# Nanobody mutants against a Microbispora SnoaL-like protein

A loop proline stood at the center of the modeled binding site on this SnoaL-like domain-containing protein from Microbispora. Around it lay a short strand, one face of a helix and a turn containing consecutive glycines. The binder was a 117-residue nanobody (VHH). All structures and outcomes here were computed, and none was measured.

Target sequence: MDVVDRYFSAYNAHDLDALMGCYCAKPVAVGPGGPAEGRSDVASYHTAIWQAFPDVHVTVLQKVVDGEATAVTAVGTGRHTGPFPLTTGDVLQNTGRYVSVRCCWFFTVQDGLIVNQQVFYDQLELYLQLGLPLSRLGP

Starting nanobody: QWQLVESGGGLVQAGGSLRLSCTASGFKFEINIMGWYRQTAGNEREWVAFISIGGRTYYADSVKGRFTISRDNAKNTVYLQMNSLKPEDTAVYYCAAMRHGRFAFSWGQGTPVTVSS

Computed backbone of the complex, before any changes:
Amino acid sequence: MDVVDRYFSAYNAHDLDALMGCYCAKPVAVGPGGPAEGRSDVASYHTAIWQAFPDVHVTVLQKVVDGEATAVTAVGTGRHTGPFPLTTGDVLQNTGRYVSVRCCWFFTVQDGLIVNQQVFYDQLELYLQLGLPLSRLGP
Amino acid sequence: QWQLVESGGGLVQAGGSLRLSCTASGFKFEINIMGWYRQTAGNEREWVAFISIGGRTYYADSVKGRFTISRDNAKNTVYLQMNSLKPEDTAVYYCAAMRHGRFAFSWGQGTPVTVSS
């Protein structure tokens, strides 16, 4: 079981200690909302997701390893019941809506630890599933 | 260099009030969502309140009606007025900032609050 397998196991268990054990000293995690840099920001990134979607689960579909790179396709699912801060500066409070979003992760692994990760998903698809009209996504 | 410094915690009897403050430096405070989380020993941090860039406020059900979050952009400060305190509110309270354009928070060091019965 490599570090990426341990990452998703910890992610799905909502186990912050196990999750942070997967990262190097100065990790970078990048999503559609921008980078989280360093262990403190990476920890808060995940905690915020778990609080917004307390039942969030990532189902891995495919995994490809090539040298230091690991790519994963997956589906993230959950029900929105906690605060979800938007990149527009507003907060979406408990909608009760279920989301199912296809995702791709790209990890860079060095010495058995994640040094960089990127997650890609269609943020518009997510926001529409949460009930946000397109007019509320802009200024 | 981001810094968040909480103050105002302490010991208070049930039914009492406290006002927490958090002063920020090293970033453009006015373009960040600000909030408060709390944590008891052995548990994950739980959300308490957020205040958006535009000043809208959001509260966890357990504190709604008792706590009020506010911000003063001129002083780079966010506040949490805690009224009608209960023993269940005993925790370390952390100021949080959702940094510019990111779904990730930076934290202060925390301020302990103890509510005696």
């Amino acid at each position: 079981m490599d570090v990426v397998d341990r990452y998703f196991s910890a992610y799905n268990a909502h186990d912050l200690d196990a999750l942070m054990g997967c990262y190097c000293a100065k990790p970078v995690a990048v999503g559609p909302g921008g980078p989280a840099e360093g262990r403190s920001d990476v920890a808060s990134y995940h905690t915020a997701i778990w609080q917004a979607f307390p039942d969030v689960h990532v189902t891995v579909l495919q995994k490809v390893v090539d040298g230091e790179a690991t790519a994963v396709t997956a589906v993230g699912t959950g029900r929105h019941t906690g605060p979800f801060p938007l990149t527009t500066g507003d907060v979406l409070q408990n909608t009760g809506r279920y989301v199912s979003v296809r995702c791709c992760w790209f990890f860079t692994v060095q010495d058995g630890l994640i040094v960089n990760q990127q997650v890609f998903y269609d943020q518009l698809e997510l926001y529409l599933q949460l009930g946000l009209p397109l007019s509320r996504l802009g200024p | 260099q981001w810094q968040l410094v909480e103050s105002g915690g302490g010991l208070v009897q049930a039914g009492g009030s406290l006002r927490l403050s958090c002063t920020a430096s090293g970033f453009k405070f006015e373009i960040n969502i600000m909030g408060w989380y709390r944590q008891t020993a052995g548990n994950e941090r739980e959300w308490v309140a957020f205040i958006s860039i535009g000043g809208r406020t959001y509260y966890a059900d357990s504190v709604k009606g008792r706590f009020t979050i506010s911000r003063d952009n001129a002083k780079n400060t966010v506040y949490l007025q805690m009224n009608s305190l209960k023993p269940e509110d005993t925790a370390v309270y952390y100021c949080a900032a959702m940094r510019h354009g990111r779904f990730a928070f930076s934290w202060g060091q925390g301020t302990p609050v103890t509510v005696s019965s």

Residues are numbered sequentially along each chain, not by an antibody scheme. At the start, the binder's I33, M98, F103 and F105 surrounded that proline, target P85. CDR2 ran along target G89 to Q93, while CDR3 reached the target helix from D41 to I49 and the turn at target G33. Each mutant was made from the best design so far, called the template.

## CDR2 and the target strand

The mutation Y58->V replaced a CDR2 tyrosine that lay against target V91 and Q93 and hydrogen-bonded to target D90 and the V91 backbone. Set against the starting design, the mutant's predicted affinity came out far ahead, and it became the template. Valine gave up the hydrogen bonds but kept the packing, and binder S52 settled against target D90. A compact nonpolar side chain probably fitted this spot better than a long polar ring.

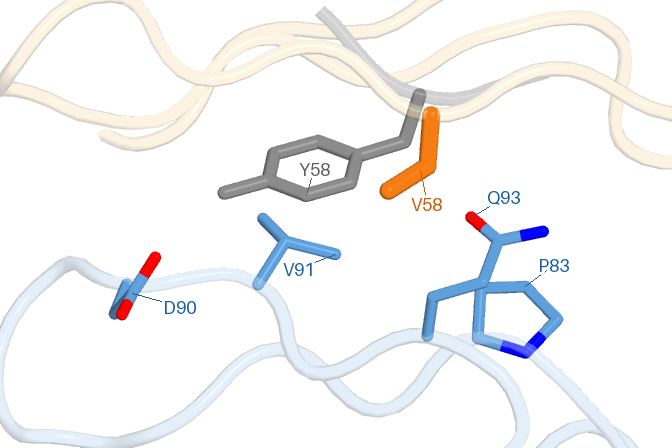
Y58->V, with the old side chain in gray, the new one in orange, and target P83, D90, V91 and Q93 in blue. The close-ups each come from a single predicted structure, whose polar contacts are dashed; the text counts only contacts that most of the models share.

## CDR3 between the glycine turn and the helix

G101->L added a side chain to a CDR3 glycine that only grazed target G33, G34 and P35. As modeled, it appeared to impair binding severely. Leucine made no firmer contact with the turn, so the contacts did not explain the loss. The loop may have needed a backbone shape that glycine adopts most easily.

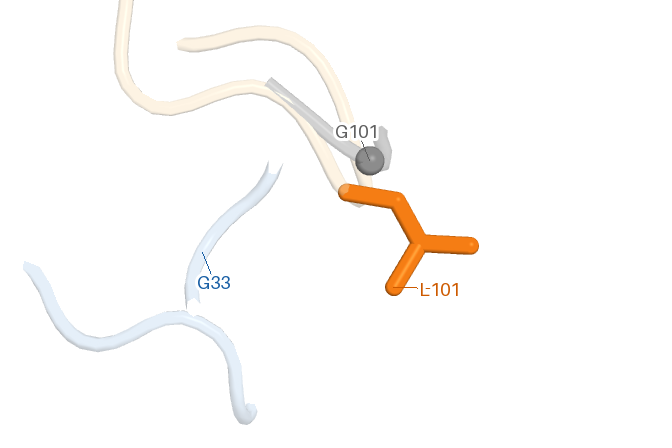
G101->L beside target G33.

R99->L and G101->Y together changed a CDR3 arginine in light contact with target D41 and the same glycine by the turn. Compared with the template, this mutant was predicted to bind much more weakly. L99 found no steady partner, Y101 merely brushed target G33, G34 and T87, and binder R102 lost its salt bridge to target E37. Losing the glycine may have been enough, leaving the cost of R99->L unknown.

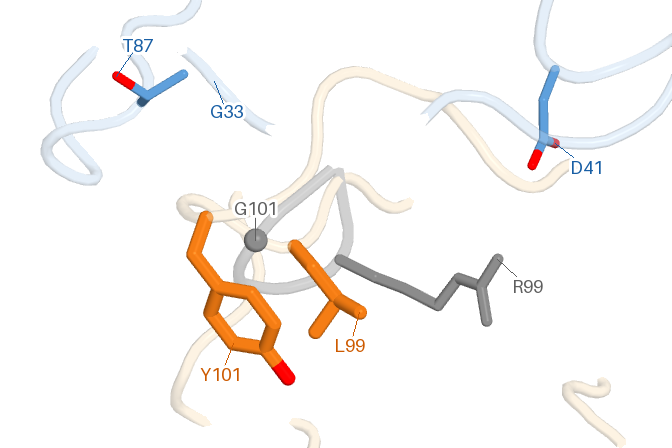
R99->L and G101->Y with target G33, D41 and T87.

Further along CDR3, R102->N was paired with F105->Y. The arginine had formed salt bridges with target E37 and D41, and the phenylalanine had met target S44 through packing and a backbone hydrogen bond. Computed affinity fell relative to the template. The pose shifted, with N102 hydrogen-bonding to target Q123 and the P85 backbone, and Y105 resting on target A48 and P85. These contacts apparently did not repay the lost ones, though neither mutation was tested alone.

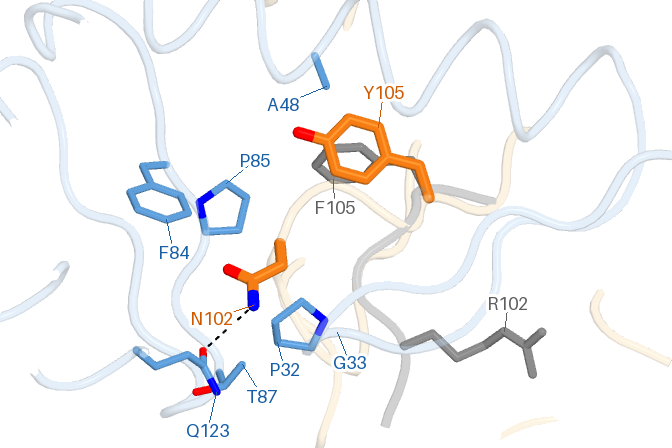
R102->N and F105->Y, with the old binder laid onto the new pose, near target G33, A48, P85 and Q123.

G101->N put a small polar residue in place of the glycine that skimmed target G33 to P35. Its predicted effect on binding was negative, though milder than that of leucine. The contacts did not change, which again suggested that backbone freedom mattered here.

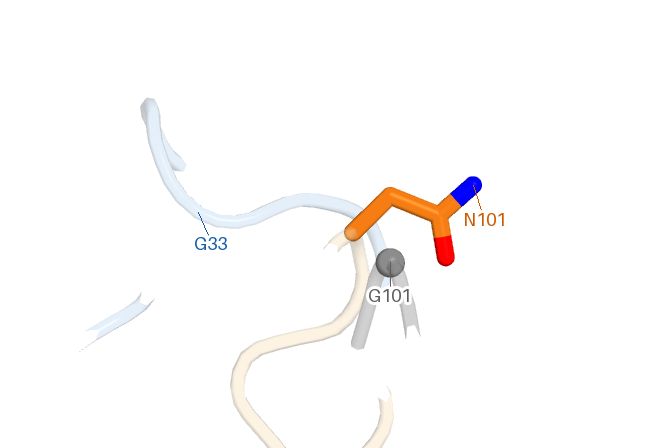
G101->N beside target G33.

## CDR2 and CDR3 near the target's aspartates

R56->N removed a CDR2 arginine that paired with target D90 but also sat close to target R136. With it came A104->H, at a CDR3 alanine touching target D41. The pair was predicted to favor complex formation, and both mutations entered the template. H104 lay against target A36, D41, S44 and Y45 and hydrogen-bonded to the target P35 backbone, while N56 hardly reached D90. The gain could have come from better filling beside the helix, relief of charge repulsion, or both.

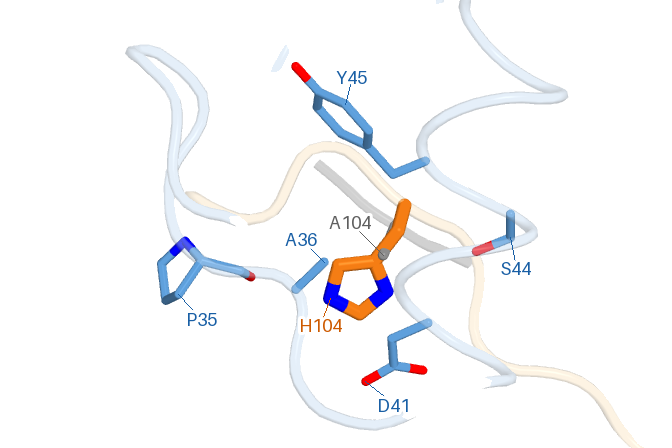
A104->H among target P35, A36, D41, S44 and Y45.

S52->V and V58->T altered the CDR2 serine resting on target D90 and the valine resting on target V91 and Q93. In predicted affinity, the mutant came out far behind the template. It could not be placed reliably on the target, so there were no new contacts to interpret. Crowding at binder position 52 and added polarity at 58 were both possible causes.

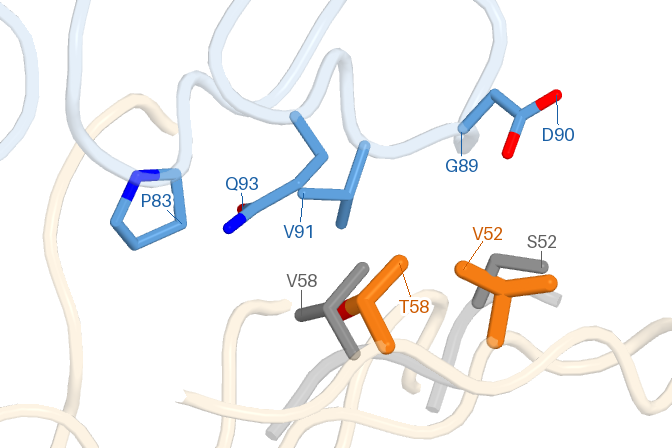
S52->V and V58->T with target P83, G89, D90, V91 and Q93.

## The aromatic residues of CDR3

G101->H, at the glycine by the turn, was combined with F103->Y. The phenylalanine had nestled among target G33, Y45, A48, I49, F84 and T87. In the model, the combination appeared to weaken binding greatly. Y103 retained only target G33 and Y45, and H101 made glancing contacts. A hydroxyl may have been unwelcome in this largely nonpolar pocket, but other replacements of G101 had been costly on their own.

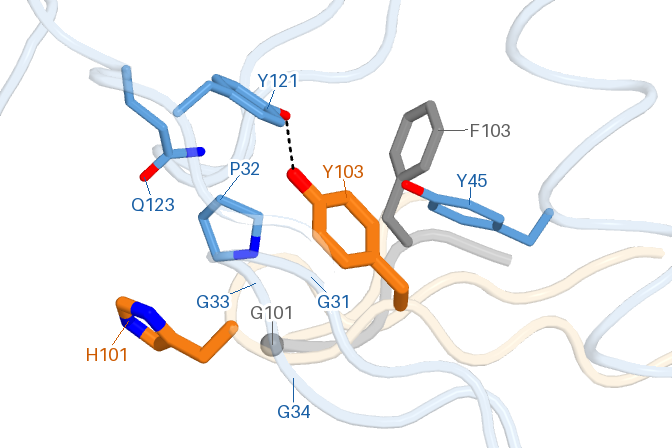
G101->H and F103->Y with target G33, G34, Y45, Y121 and Q123.

F105->W enlarged a ring that leaned on target P85, at a residue whose backbone hydrogen-bonded to target S44. The mutant was predicted to bind more tightly than the template and replaced it. Tryptophan kept the same contacts, while binder F103 moved onto target P85 and binder F50 left it. The larger ring may have improved the fit around the proline, although its own contacts offered no clear explanation.

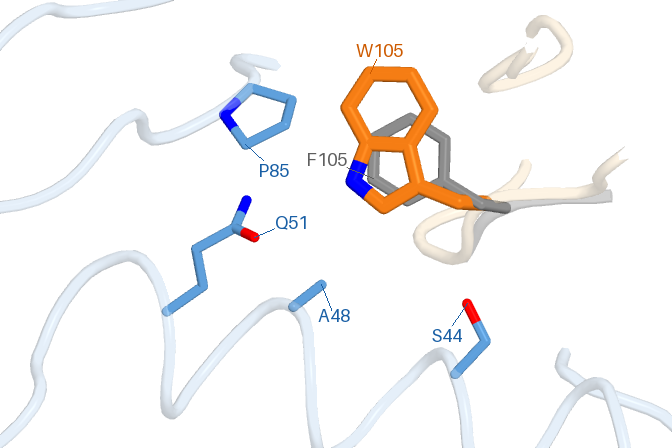
F105->W with target S44, A48, Q51 and P85.

## The strand, the proline and their surroundings

S52->T added a methyl group to the CDR2 serine lying against target D90. Predicted affinity dropped below the template's. Threonine touched target V91 as well as D90, and CDR3 gained backbone hydrogen bonds to target G33 and T87. The added contacts did not account for a loss, but a branched side chain may have been awkward so close to the strand.

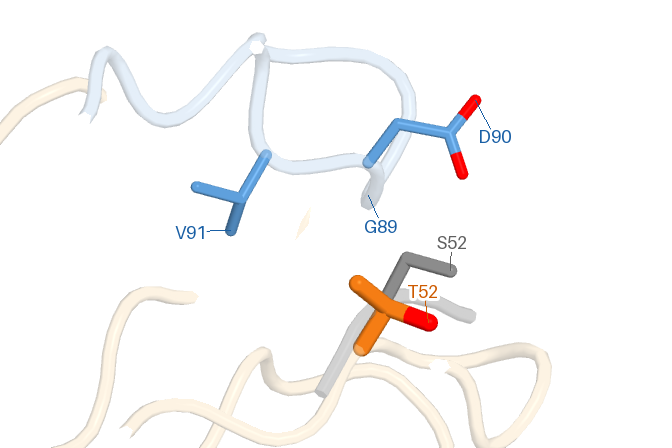
S52->T beside target G89, D90 and V91.

V58->S exchanged the valine on target V91 and Q93 for a smaller, polar residue. The computed effect on binding was strongly negative. Serine hydrogen-bonded to target Q93 but no longer reached V91. As with the original tyrosine, hydrogen bonding seemed to be worth less here than a snug nonpolar fit.

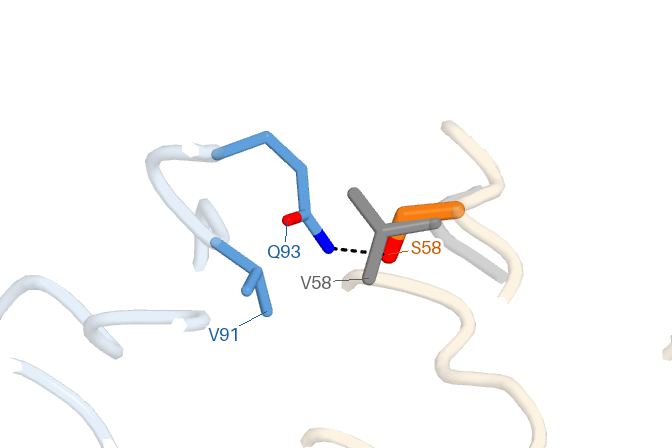
V58->S beside target V91 and Q93.

I33->A shortened the CDR1 isoleucine that spanned target P85, G89 and V91, while W105->F restored the smaller ring next to target S44 and P85. The pair was predicted to disfavor complex formation strongly. A33 reached only target G89, and although F105 touched target S44, A48 and P85, binder F103 slipped off the proline. Phenylalanine had already ranked below tryptophan by a smaller margin, so lost isoleucine packing probably added to the cost.

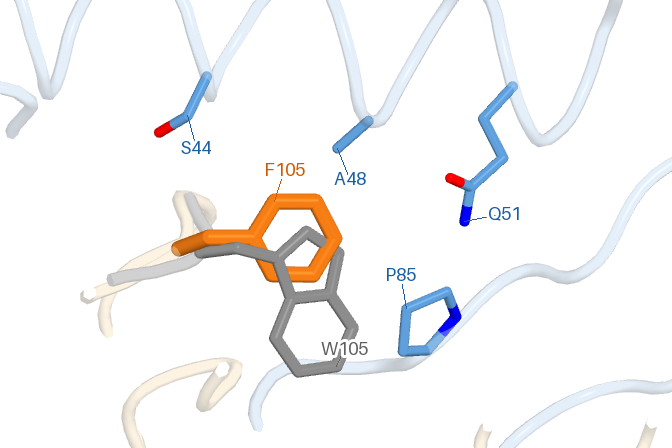
W105->F with target S44, A48, Q51 and P85.

S52->A and I53->T changed neighbors in CDR2, the serine on target D90 and an isoleucine held to target G89 by packing and a backbone-to-backbone hydrogen bond. Modeled affinity came out about even with the template, which was retained. The existing contacts survived, and T53 added a hydrogen bond to the target G89 backbone. Position 53 may have been tolerant because it worked largely through its main chain.

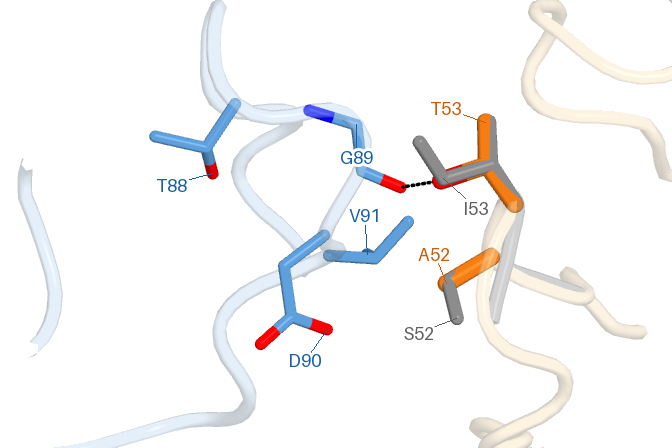
S52->A and I53->T along target T88, G89, D90 and V91.

I33->M and H104->D replaced the isoleucine over target P85, G89 and V91 and the histidine against target A36, D41, S44 and Y45. When modeled, they appeared to damage binding badly, and no dependable pose emerged. An aspartate next to target D41 would be expected to repel it, but the longer, more flexible methionine could also have contributed.

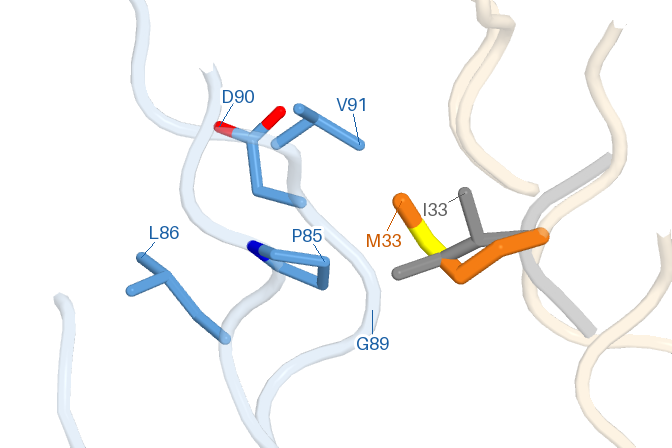
I33->M, with the mutant laid onto the earlier design's pose, near target P85, L86, G89, D90 and V91.

S52->A was next paired with V58->M, changing the serine at target D90 and the valine at target V91 and Q93. This mutant was expected to bind far more weakly than the template. A52 stayed on D90, whereas M58 touched target P83 and Q93 and lost V91. Since alanine had been tolerated alongside I53->T, methionine was the likelier cause, suggesting that position 58 depended on shape as well as hydrophobicity.

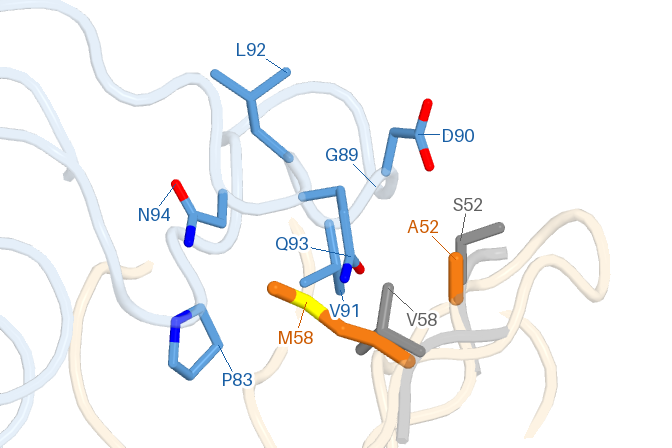
S52->A and V58->M with target P83, D90, V91 and Q93.

M98->Y and W105->Q replaced CDR3 residues that both pressed on target P85, the tryptophan also bonding to target S44 through its backbone. Predicted affinity fell steeply from the template's. Y98 stayed on the proline, but Q105 only brushed target S44, A48 and Q51, and binder F103 lost target A48 and P85. Removing the large ring plausibly loosened the nonpolar cluster, though the tyrosine's share could not be separated.

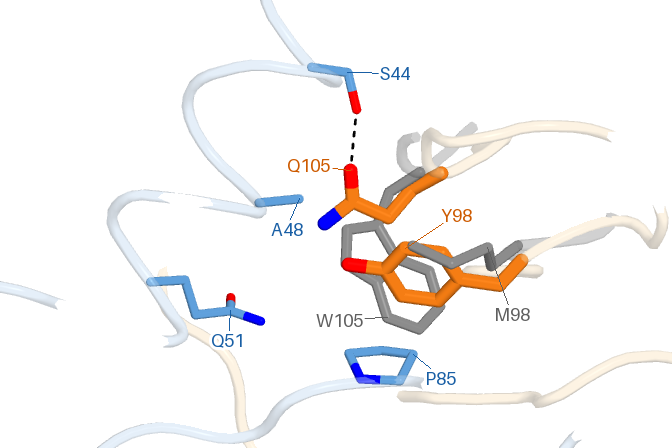
M98->Y and W105->Q with target S44, A48, Q51 and P85.

F50->Y and V58->T each brought a hydroxyl into CDR2, where the phenylalanine had covered target P83 and V91 and the valine target V91 and Q93. The modeled effect on binding was heavily negative. Y50 kept its packing and gained a hydrogen bond to target Q51, while T58 lost V91. That loss echoed serine and methionine at position 58 and cast suspicion on the threonine, without clearing the tyrosine.

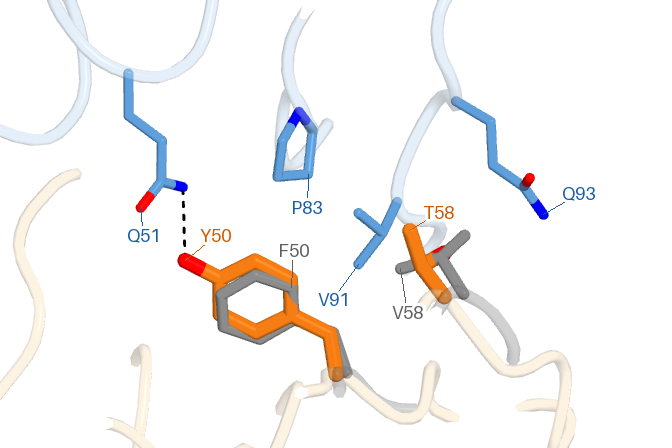
F50->Y and V58->T with target Q51, P83, V91 and Q93.

## The whole interface

The best design overall carried R56->N, Y58->V, A104->H and F105->W. It ranked far above the start in predicted binding, and its interface was modeled with confidence.

Final nanobody: QWQLVESGGGLVQAGGSLRLSCTASGFKFEINIMGWYRQTAGNEREWVAFISIGGNTVYADSVKGRFTISRDNAKNTVYLQMNSLKPEDTAVYYCAAMRHGRFHWSWGQGTPVTVSS

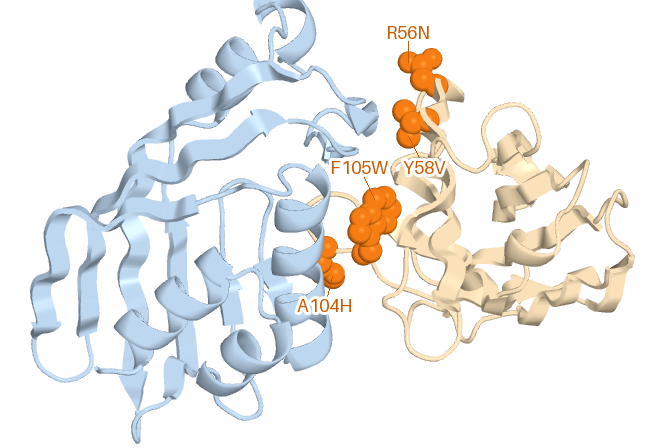
The final complex, with the target in pale blue, the binder in pale orange and the side chains that differ from the start as orange spheres.

The predictions favored a nonpolar cluster around target P85, made of binder I33, M98, F103 and W105, with tryptophan preferred to phenylalanine at 105. F103 linked this cluster to the target helix at Y45, A48 and I49. Histidine at binder position 104 covered more of that helix and was favored together with a neutral asparagine at 56. Backbone hydrogen bonds tied binder I53 to target G89 and binder R102 to target G33, while framework residues Y37 and W47 met target Q51.

Along the strand, the predictions favored valine at binder position 58, sharing target V91 with binder I33 and F50, and a small unbranched residue at 52. At 101 they preferred glycine, despite its faint contacts.

They disfavored side chains at 101, branching at 52, and polar or long residues at 58. On the weaker evidence of paired mutations, they also argued against shortening I33, adding hydroxyls to F50 or F103, removing the CDR3 arginines or the ring at 105, and placing an acid beside target D41. Extra hydrogen bonds were a poor guide to predicted affinity, which more often followed close nonpolar packing around target P85 and V91.